The starting design is an antibody Fv set against a DUF433 domain-containing protein from Halobacteria. Its heavy chain (HC) sits mostly on the target's loops, while its light chain (LC) lies along neighboring helices.

Target sequence: MSIIRDDDVLGGEPRIDGTRVGVRHVAARVIGGGQSPAQVADQFDVSLAEVYESLSHYYAHIEEMRELEQENEAAFERLRESSLKPKETVQ

Starting design: VH: EVQLVQSGAEVKKPGESLKISCKGSGYSYRSSLIGWVRQMPGKGLEWMGIIKLRSSDIRYSPSFQGQVTISADKSITTAYLQWSSLKASDTAMYYCARLSMSYAEMYWGQGTLVTVSS VL: DIVMTQTPLSSPVTLGQPASISCRSSQSLLNIFLLNEISWLQQRPGQPPRLLIYDISYRDSGVPDRFSGSGAGTDFTLKISRVEAEDVGVYYCMQSSDFLATFGGGTKVEIK

Predicted starting complex, target first:
């Protein structure tokens, strides 16, 4: 119920229904940042239940979550390299 | 269609009070905040403070703590920014903005120009 | 507080040529599970700001693909692959890793 996808919202990433808060955003704060689920619920102004559902979704889909992060990083680096190299290297 | 409509421009003298408003409509998503941003003439943007829509929690940037009051009506369709005693240095453009808490969505009001001169 | 420093302050660019804007944070914004929470905003002359890029590299709806964001840690970049006349304005980076966000000082893009 709480976690949905929509191709037009957050690029299709899983998110808390009715918000633009992604599973990735919740996981980053709790898992990556070491914040408690209650702190993250307060920060994103969502329910504690929605935070736990996001974490459950993250761990149930952990390979997809990691692939999304890697894909974004790869596209990011390709654009940086193609756009910045002549200016930064020559200077 | 999300819209934020701010109250009109104000011309004031130092020491006067002022309350400006930002009325929102057409929202699609919860888990959002409404914030106030100051832009001094010829300068950049600076956050003044925010109000979270679900919890009604209000937080100020340190530079503005105690300098202004942020409030909203019960439904939080209209947010307010208020000075008890204006200074000439308060002359600026003031924007309201509505953002998702993930900062992945953002809507801005048209701005309210406040001119404080003696 | 996290300070966001933008360079250059002004970027005059010939139509159709690329532009590149840098933003540096005073503290690292990266952790092992996050894309850094950096946004880029555009403020056209006489208009309110508008969101271009969120989470470093994600374009907001309706933003042309000539805009791209990149970076990690303390260093972030907004690129415009081919500048058009409507791209004139001031661009701001914004970090949202802390509870209350902060803006960079802005970079003016103009046609020369």

Numbering runs sequentially along each chain. Antibody residues carry an HC or LC label, and unlabeled residues are the target's. The HC covers the stretches from Asp17 to Val21 and Asp42 to Asp45, while LC Glu37 and LC Asp55 form salt bridges with Arg29 and Arg24, respectively. All structures and binding outcomes here come from computation, not measurement.

Round 1 combines HC S31L in CDR-H1 with LC I32F in CDR-L1, and gives a better predicted binder. HC Ser31 rested on Thr19 and hydrogen-bonded to the Phe44 backbone, but the leucine has no lasting partner. Conversely, LC Phe32 reaches Glu69 and Glu73, where isoleucine held nothing. The pose shifts, taking HC Tyr29 off its target loop and letting HC Ser32 bond to Asp45. Either swap could be responsible, and both stay in the running best design, the incumbent.

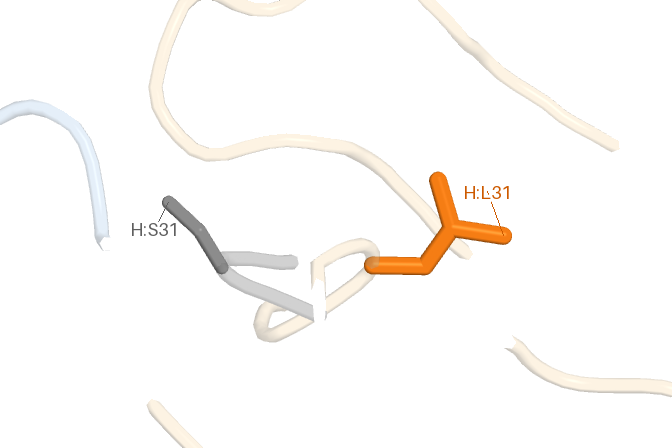
HC S31L, with the old side chain gray and the new one orange; target residues, blue in close-ups, are too distant to appear here. Dashes in these pictures mark polar contacts in a single prediction; the text goes by what most predictions agree on, which may be fewer bonds.

Round 2 tries LC F33W in CDR-L1 and LC D55N in CDR-L2, with essentially no predicted change. The tryptophan lies against Arg29 instead of Ala28 and Gly32. The neutral asparagine gives up the Arg24 salt bridge and a hydrogen bond to His25, so those links may be dispensable, or the tryptophan may compensate. The incumbent stays.

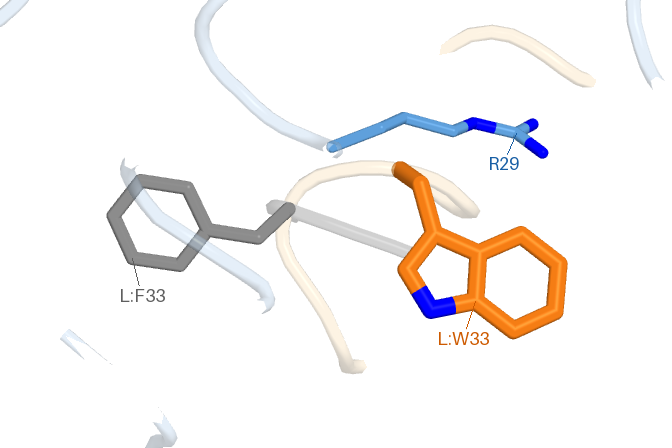
LC F33W beside the target's Arg29.

In round 3, LC F32R and the framework swap LC Y54Q bring a large predicted loss. In the incumbent, LC Phe32 touches Glu69 and Glu73, while LC Tyr54 lies against Leu10 and Arg20 and bonds to the Leu10 backbone. The variant cannot be placed reliably, so lost aromatic packing is only a possible cause.

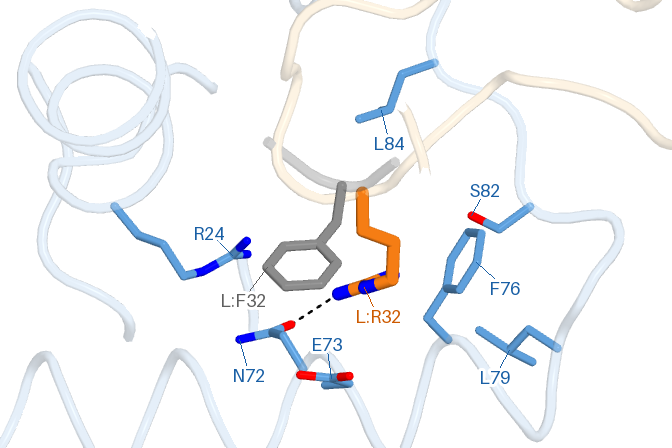
LC F32R with target residues including Asn72, Glu73 and Phe76.

Round 4 changes neighbors in CDR-H3, HC M101G and HC S102N, for a predicted gain. Glycine gives up most of methionine's contact with Gln43, Phe44 and Asp45. Asparagine, replacing a serine with no stable partner, bonds to the Arg20 backbone and rests against Phe44. HC Arg30 and HC Ser32 also add hydrogen bonds to Asp17 and Asp45, respectively. Shedding bulk may let polar groups settle closer to the target. Both swaps carry forward.

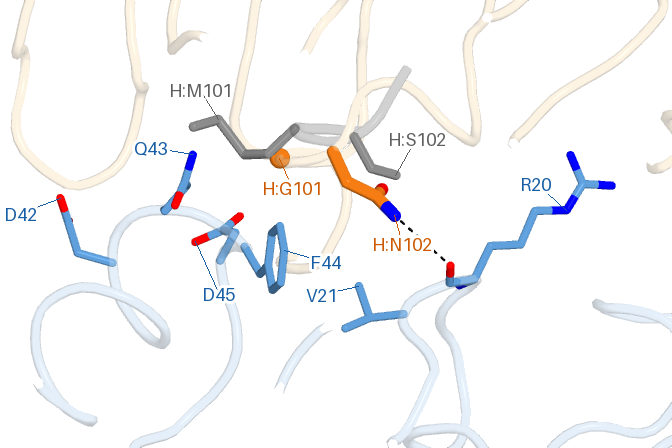
HC M101G and HC S102N among the target's Arg20, Val21 and Asp42 through Asp45.

Round 5 pairs HC L31D with LC S97K in CDR-L3, and the result is a far poorer predicted binder. HC Leu31 only grazed Asp45, as LC Ser97 did Arg29 and Gln43. No dependable pose emerges, though repulsion is plausible: the swaps put an acid near Asp45 and a base near Arg29.

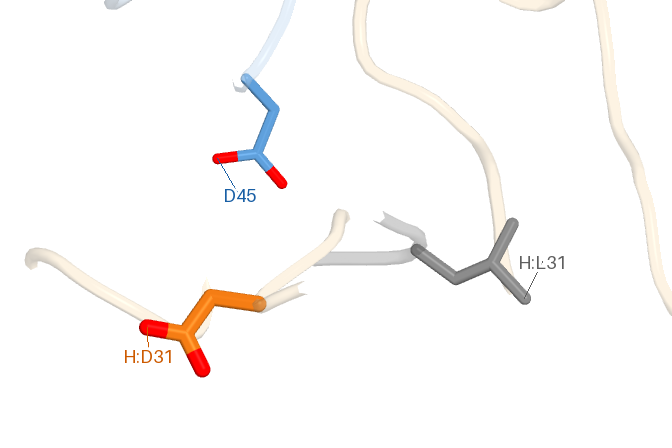
HC L31D, overlaid on the incumbent's pose near the target's Asp45.

Round 6 makes HC Y29S in CDR-H1 and HC A104L in CDR-H3, producing a better predicted binder. The tyrosine skimmed Asp45 and Glu50, and the serine skims only Asp45. Leucine keeps alanine's backbone hydrogen bond and packing with Arg20, while LC Ala72 gains contact with Phe76. Leucine may cover Arg20's hydrocarbon stem better, but the contacts do not settle the cause. The incumbent takes both swaps.

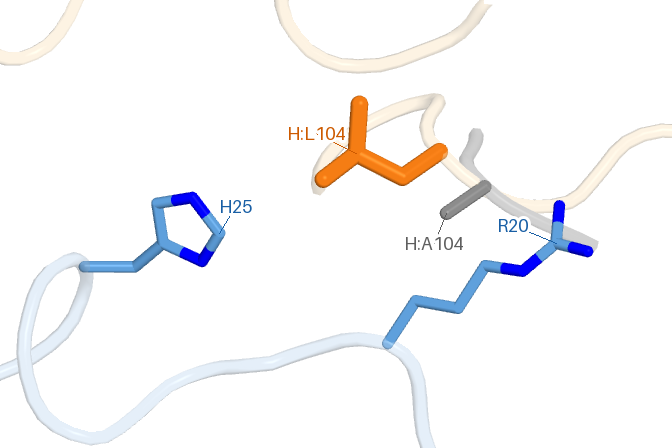
HC A104L next to the target's Arg20 and His25.

In round 7, HC S32T in CDR-H1 and HC L104V lead to a large predicted loss. Valine preserves the Arg20 contacts. Threonine still bonds to Asp45, but loses the bond made by serine's backbone, and HC Arg30, HC Lys52 and HC Gly101 all lose polar links to Asp45 too. Added branching may disturb this closely fitted network.

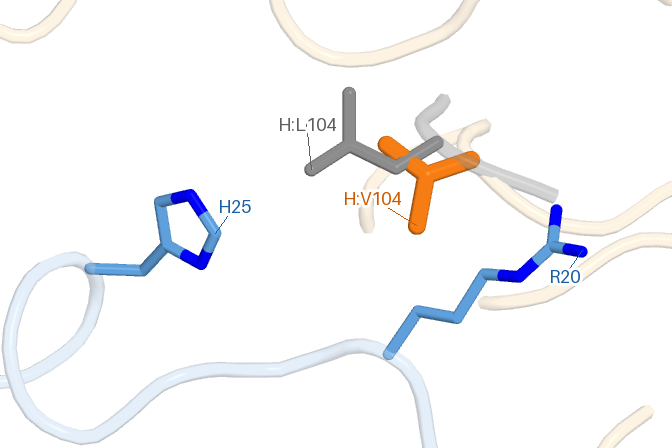
HC L104V with the target's Arg20 and His25.

Round 8 introduces HC R54N in CDR-H2 and LC Y54W, making a much poorer predicted binder. Neither the old nor the new HC residue holds the target. LC Trp54 still meets Leu10 and Arg20 and adds Val9, but lacks tyrosine's bond to the Leu10 backbone. HC Asn102 also loses its Arg20 bond. A bigger ring seems a poor substitute for a well-placed hydroxyl.

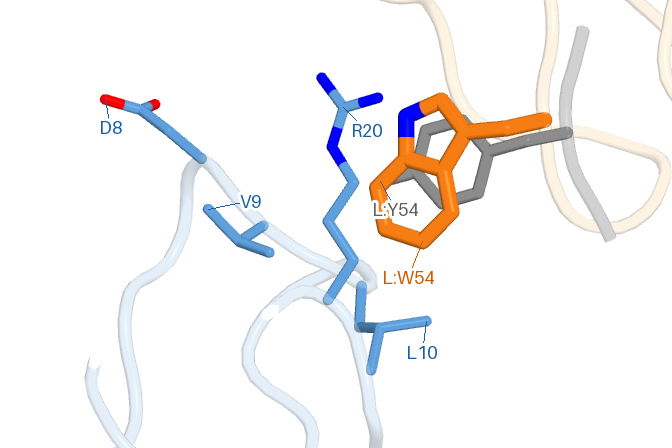
LC Y54W near the target's Asp8, Val9, Leu10 and Arg20.

Round 9 tests HC K52H in CDR-H2 with LC D55Y, and a predicted loss follows. Histidine keeps lysine's bond to the Asp42 backbone and bonds to Asp45, but the salt bridges to both acids vanish. Tyrosine trades aspartate's polar links to Arg24 and His25 for packing against Leu10 and His25. Since round 2 tolerated losing those links, the missing lysine charge is the likelier cause, although tyrosine's bulk could matter.

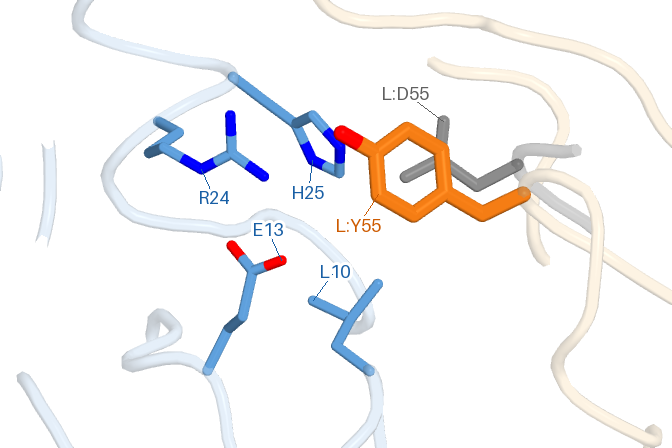
LC D55Y among the target's Leu10, Glu13, Arg24 and His25.

With HC L31A and LC Y54P, round 10 yields a large predicted loss. Alanine gives up only a glancing touch on Asp45. Proline loses tyrosine's hold on Leu10 and scarcely reaches Arg20. Across the interface, HC Arg30 loses hydrogen bonds, HC Lys52 loses its Asp45 bridge, and HC Asp57 approaches the like-charged Asp42, suggesting a widespread disturbance.

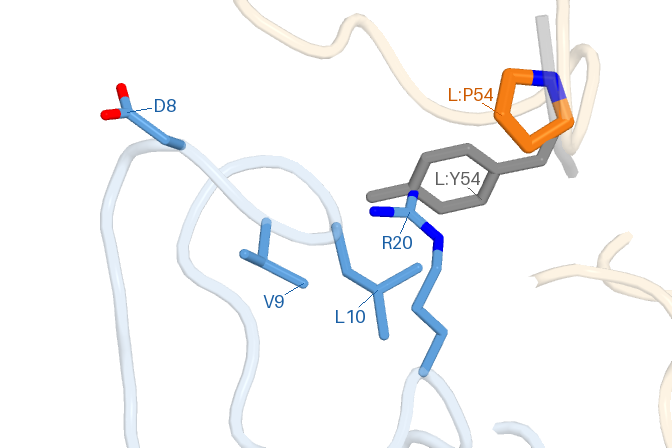
LC Y54P with the target's Asp8, Val9, Leu10 and Arg20.

Round 11 puts HC G101H alongside LC Y54W, and the variant is a far poorer predicted binder. HC Gly101 bonded to Asp45 through its backbone, where histidine might crowd the fit, and LC Tyr54 anchored Leu10. The new pose is too uncertain to read. Because LC Y54W also featured in round 8's loss, histidine cannot be singled out.

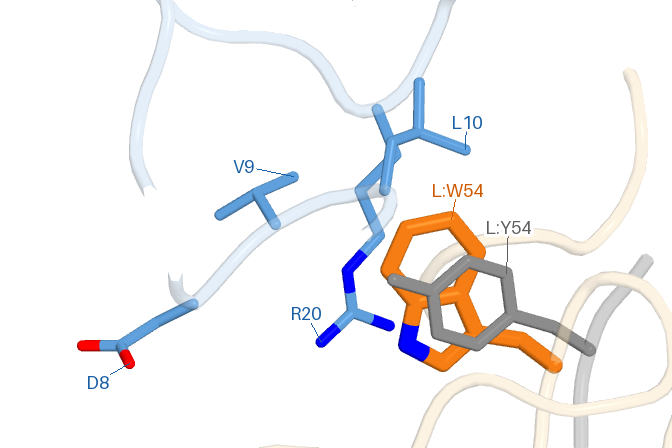
LC Y54W shown with the target's Asp8 through Leu10 and Arg20.

Round 12, HC N102T plus LC L34I in CDR-L1, leaves predicted binding about level. Threonine stays against Phe44 but drops the bond to the Arg20 backbone. Isoleucine leaves leucine's place on Glu73 and just brushes Ala28. Neither lost contact appears essential, and the incumbent remains.

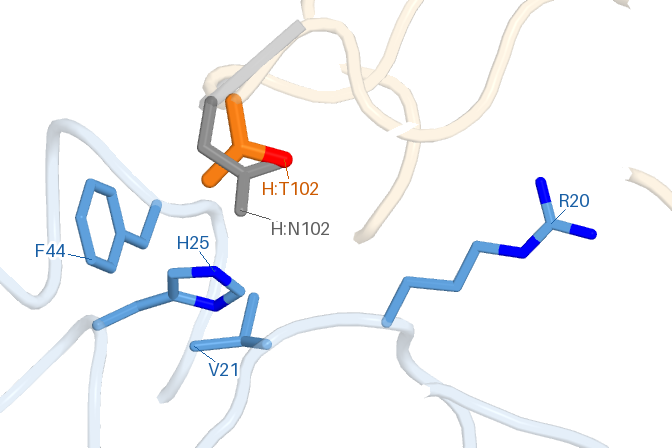
HC N102T amid the target's Arg20, Val21, His25 and Phe44.

Round 13 installs HC S32F and, in CDR-H3, HC E105F, giving a poorer predicted binder. HC Phe105 leans on Arg20 as the glutamate did. HC Phe32, however, loses serine's hydrogen bonds to Asp45, and the links from HC Arg30, HC Lys52 and HC Gly101 to that acid go too. A new bridge from HC Arg54 to Asp45 apparently cannot make up the difference.

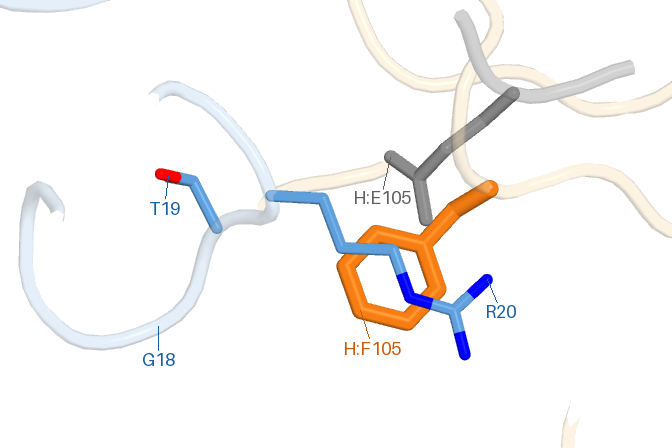
HC E105F beside the target's Gly18, Thr19 and Arg20.

In round 14, HC S32Y and the CDR-H3 swap HC L99K produce a large predicted loss. Tyrosine bonds to the Gly18 backbone instead of Asp45. Lysine finds no stable partner, although the leucine it replaces grazed that acid. HC Lys52 and HC Gly101 again lose their Asp45 links, consistent with a site that accommodates serine better than larger residues.

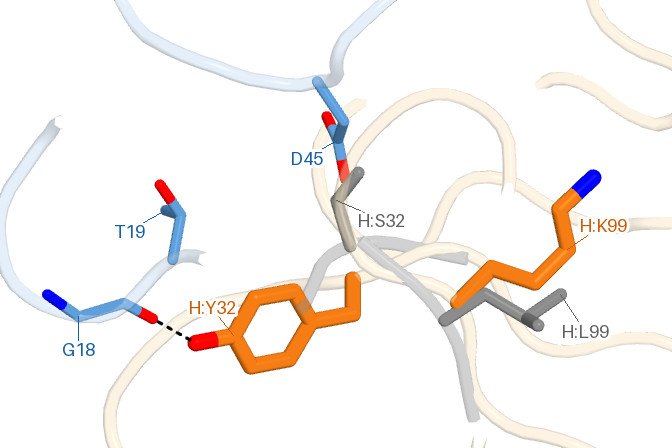
HC S32Y and HC L99K with the target's Gly18, Thr19 and Asp45.

Round 15 couples LC F33P with LC S61D in CDR-L2, for a predicted draw. Proline touches Arg29 in place of phenylalanine's Ala28 and Glu69. Aspartate turns a faint contact with Arg20 into a salt bridge, but HC Lys52 loses its Asp45 bridge and LC Ala72 leaves Phe76. These changes may cancel, and neither swap is kept.

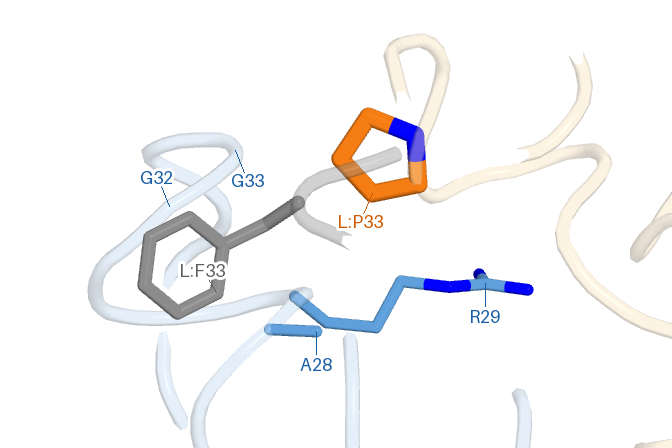
LC F33P near the target's Ala28, Arg29, Gly32 and Gly33.

Round 16 tries LC F33M and LC S61Y, and predicted binding hardly moves. Methionine retains only a light touch on Ala28, while tyrosine, like serine, just skims Arg20. Both positions appear permissive, and the incumbent stands.

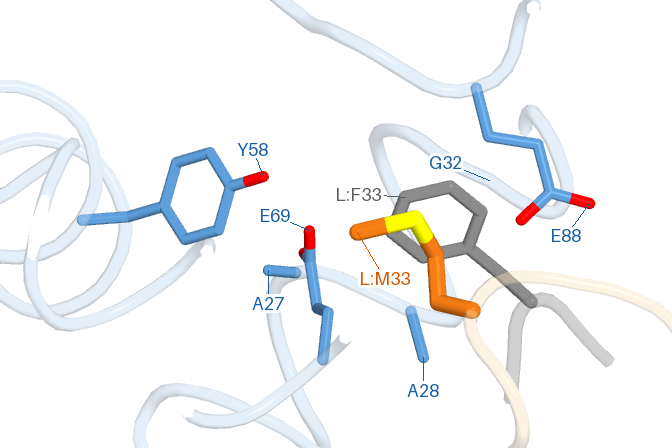
LC F33M with target residues including Ala28, Gly32 and Glu69.

The best design overall is the one from round 6, a far better predicted binder than the start, with a confidently modeled interface. It carries HC Y29S, S31L, M101G, S102N and A104L, together with LC I32F.

Final design: VH: EVQLVQSGAEVKKPGESLKISCKGSGYSSRLSLIGWVRQMPGKGLEWMGIIKLRSSDIRYSPSFQGQVTISADKSITTAYLQWSSLKASDTAMYYCARLSGNYLEMYWGQGTLVTVSS VL: DIVMTQTPLSSPVTLGQPASISCRSSQSLLNFFLLNEISWLQQRPGQPPRLLIYDISYRDSGVPDRFSGSGAGTDFTLKISRVEAEDVGVYYCMQSSDFLATFGGGTKVEIK

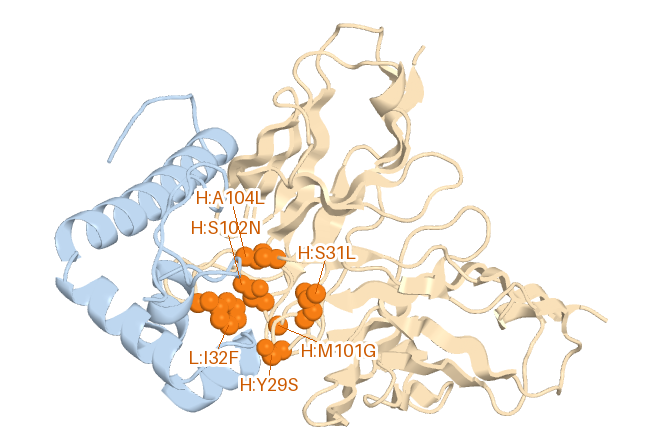
The whole final complex, with the target pale blue, the antibody pale orange and the changed side chains as orange spheres.

What the predictions favor is a close polar fit to the target's loops, though paired swaps make each position's role an inference. Around Asp42 and Asp45, that means a small hydrogen-bonding HC Ser32, a compact HC Gly101 and a positive HC Lys52, with HC Arg30 tying the Asp17 and Asp45 backbones to Glu50. At Arg20, it means backbone hydrogen bonding and packing from HC Leu104, supported by a modest polar residue at HC 102 against Phe44. At Leu10, it means LC Tyr54, which offers both a ring and a hydrogen bond.

Along the helices, the favored design keeps acids facing Arg24 and Arg29 and hydrophobic residues against Ala28 and Phe76, with latitude at LC 33 and LC 34. The changes to avoid are enlarging HC Ser32, replacing LC Tyr54 and, more tentatively, removing the charge of HC Lys52 or placing like charges near Asp45 and Arg29.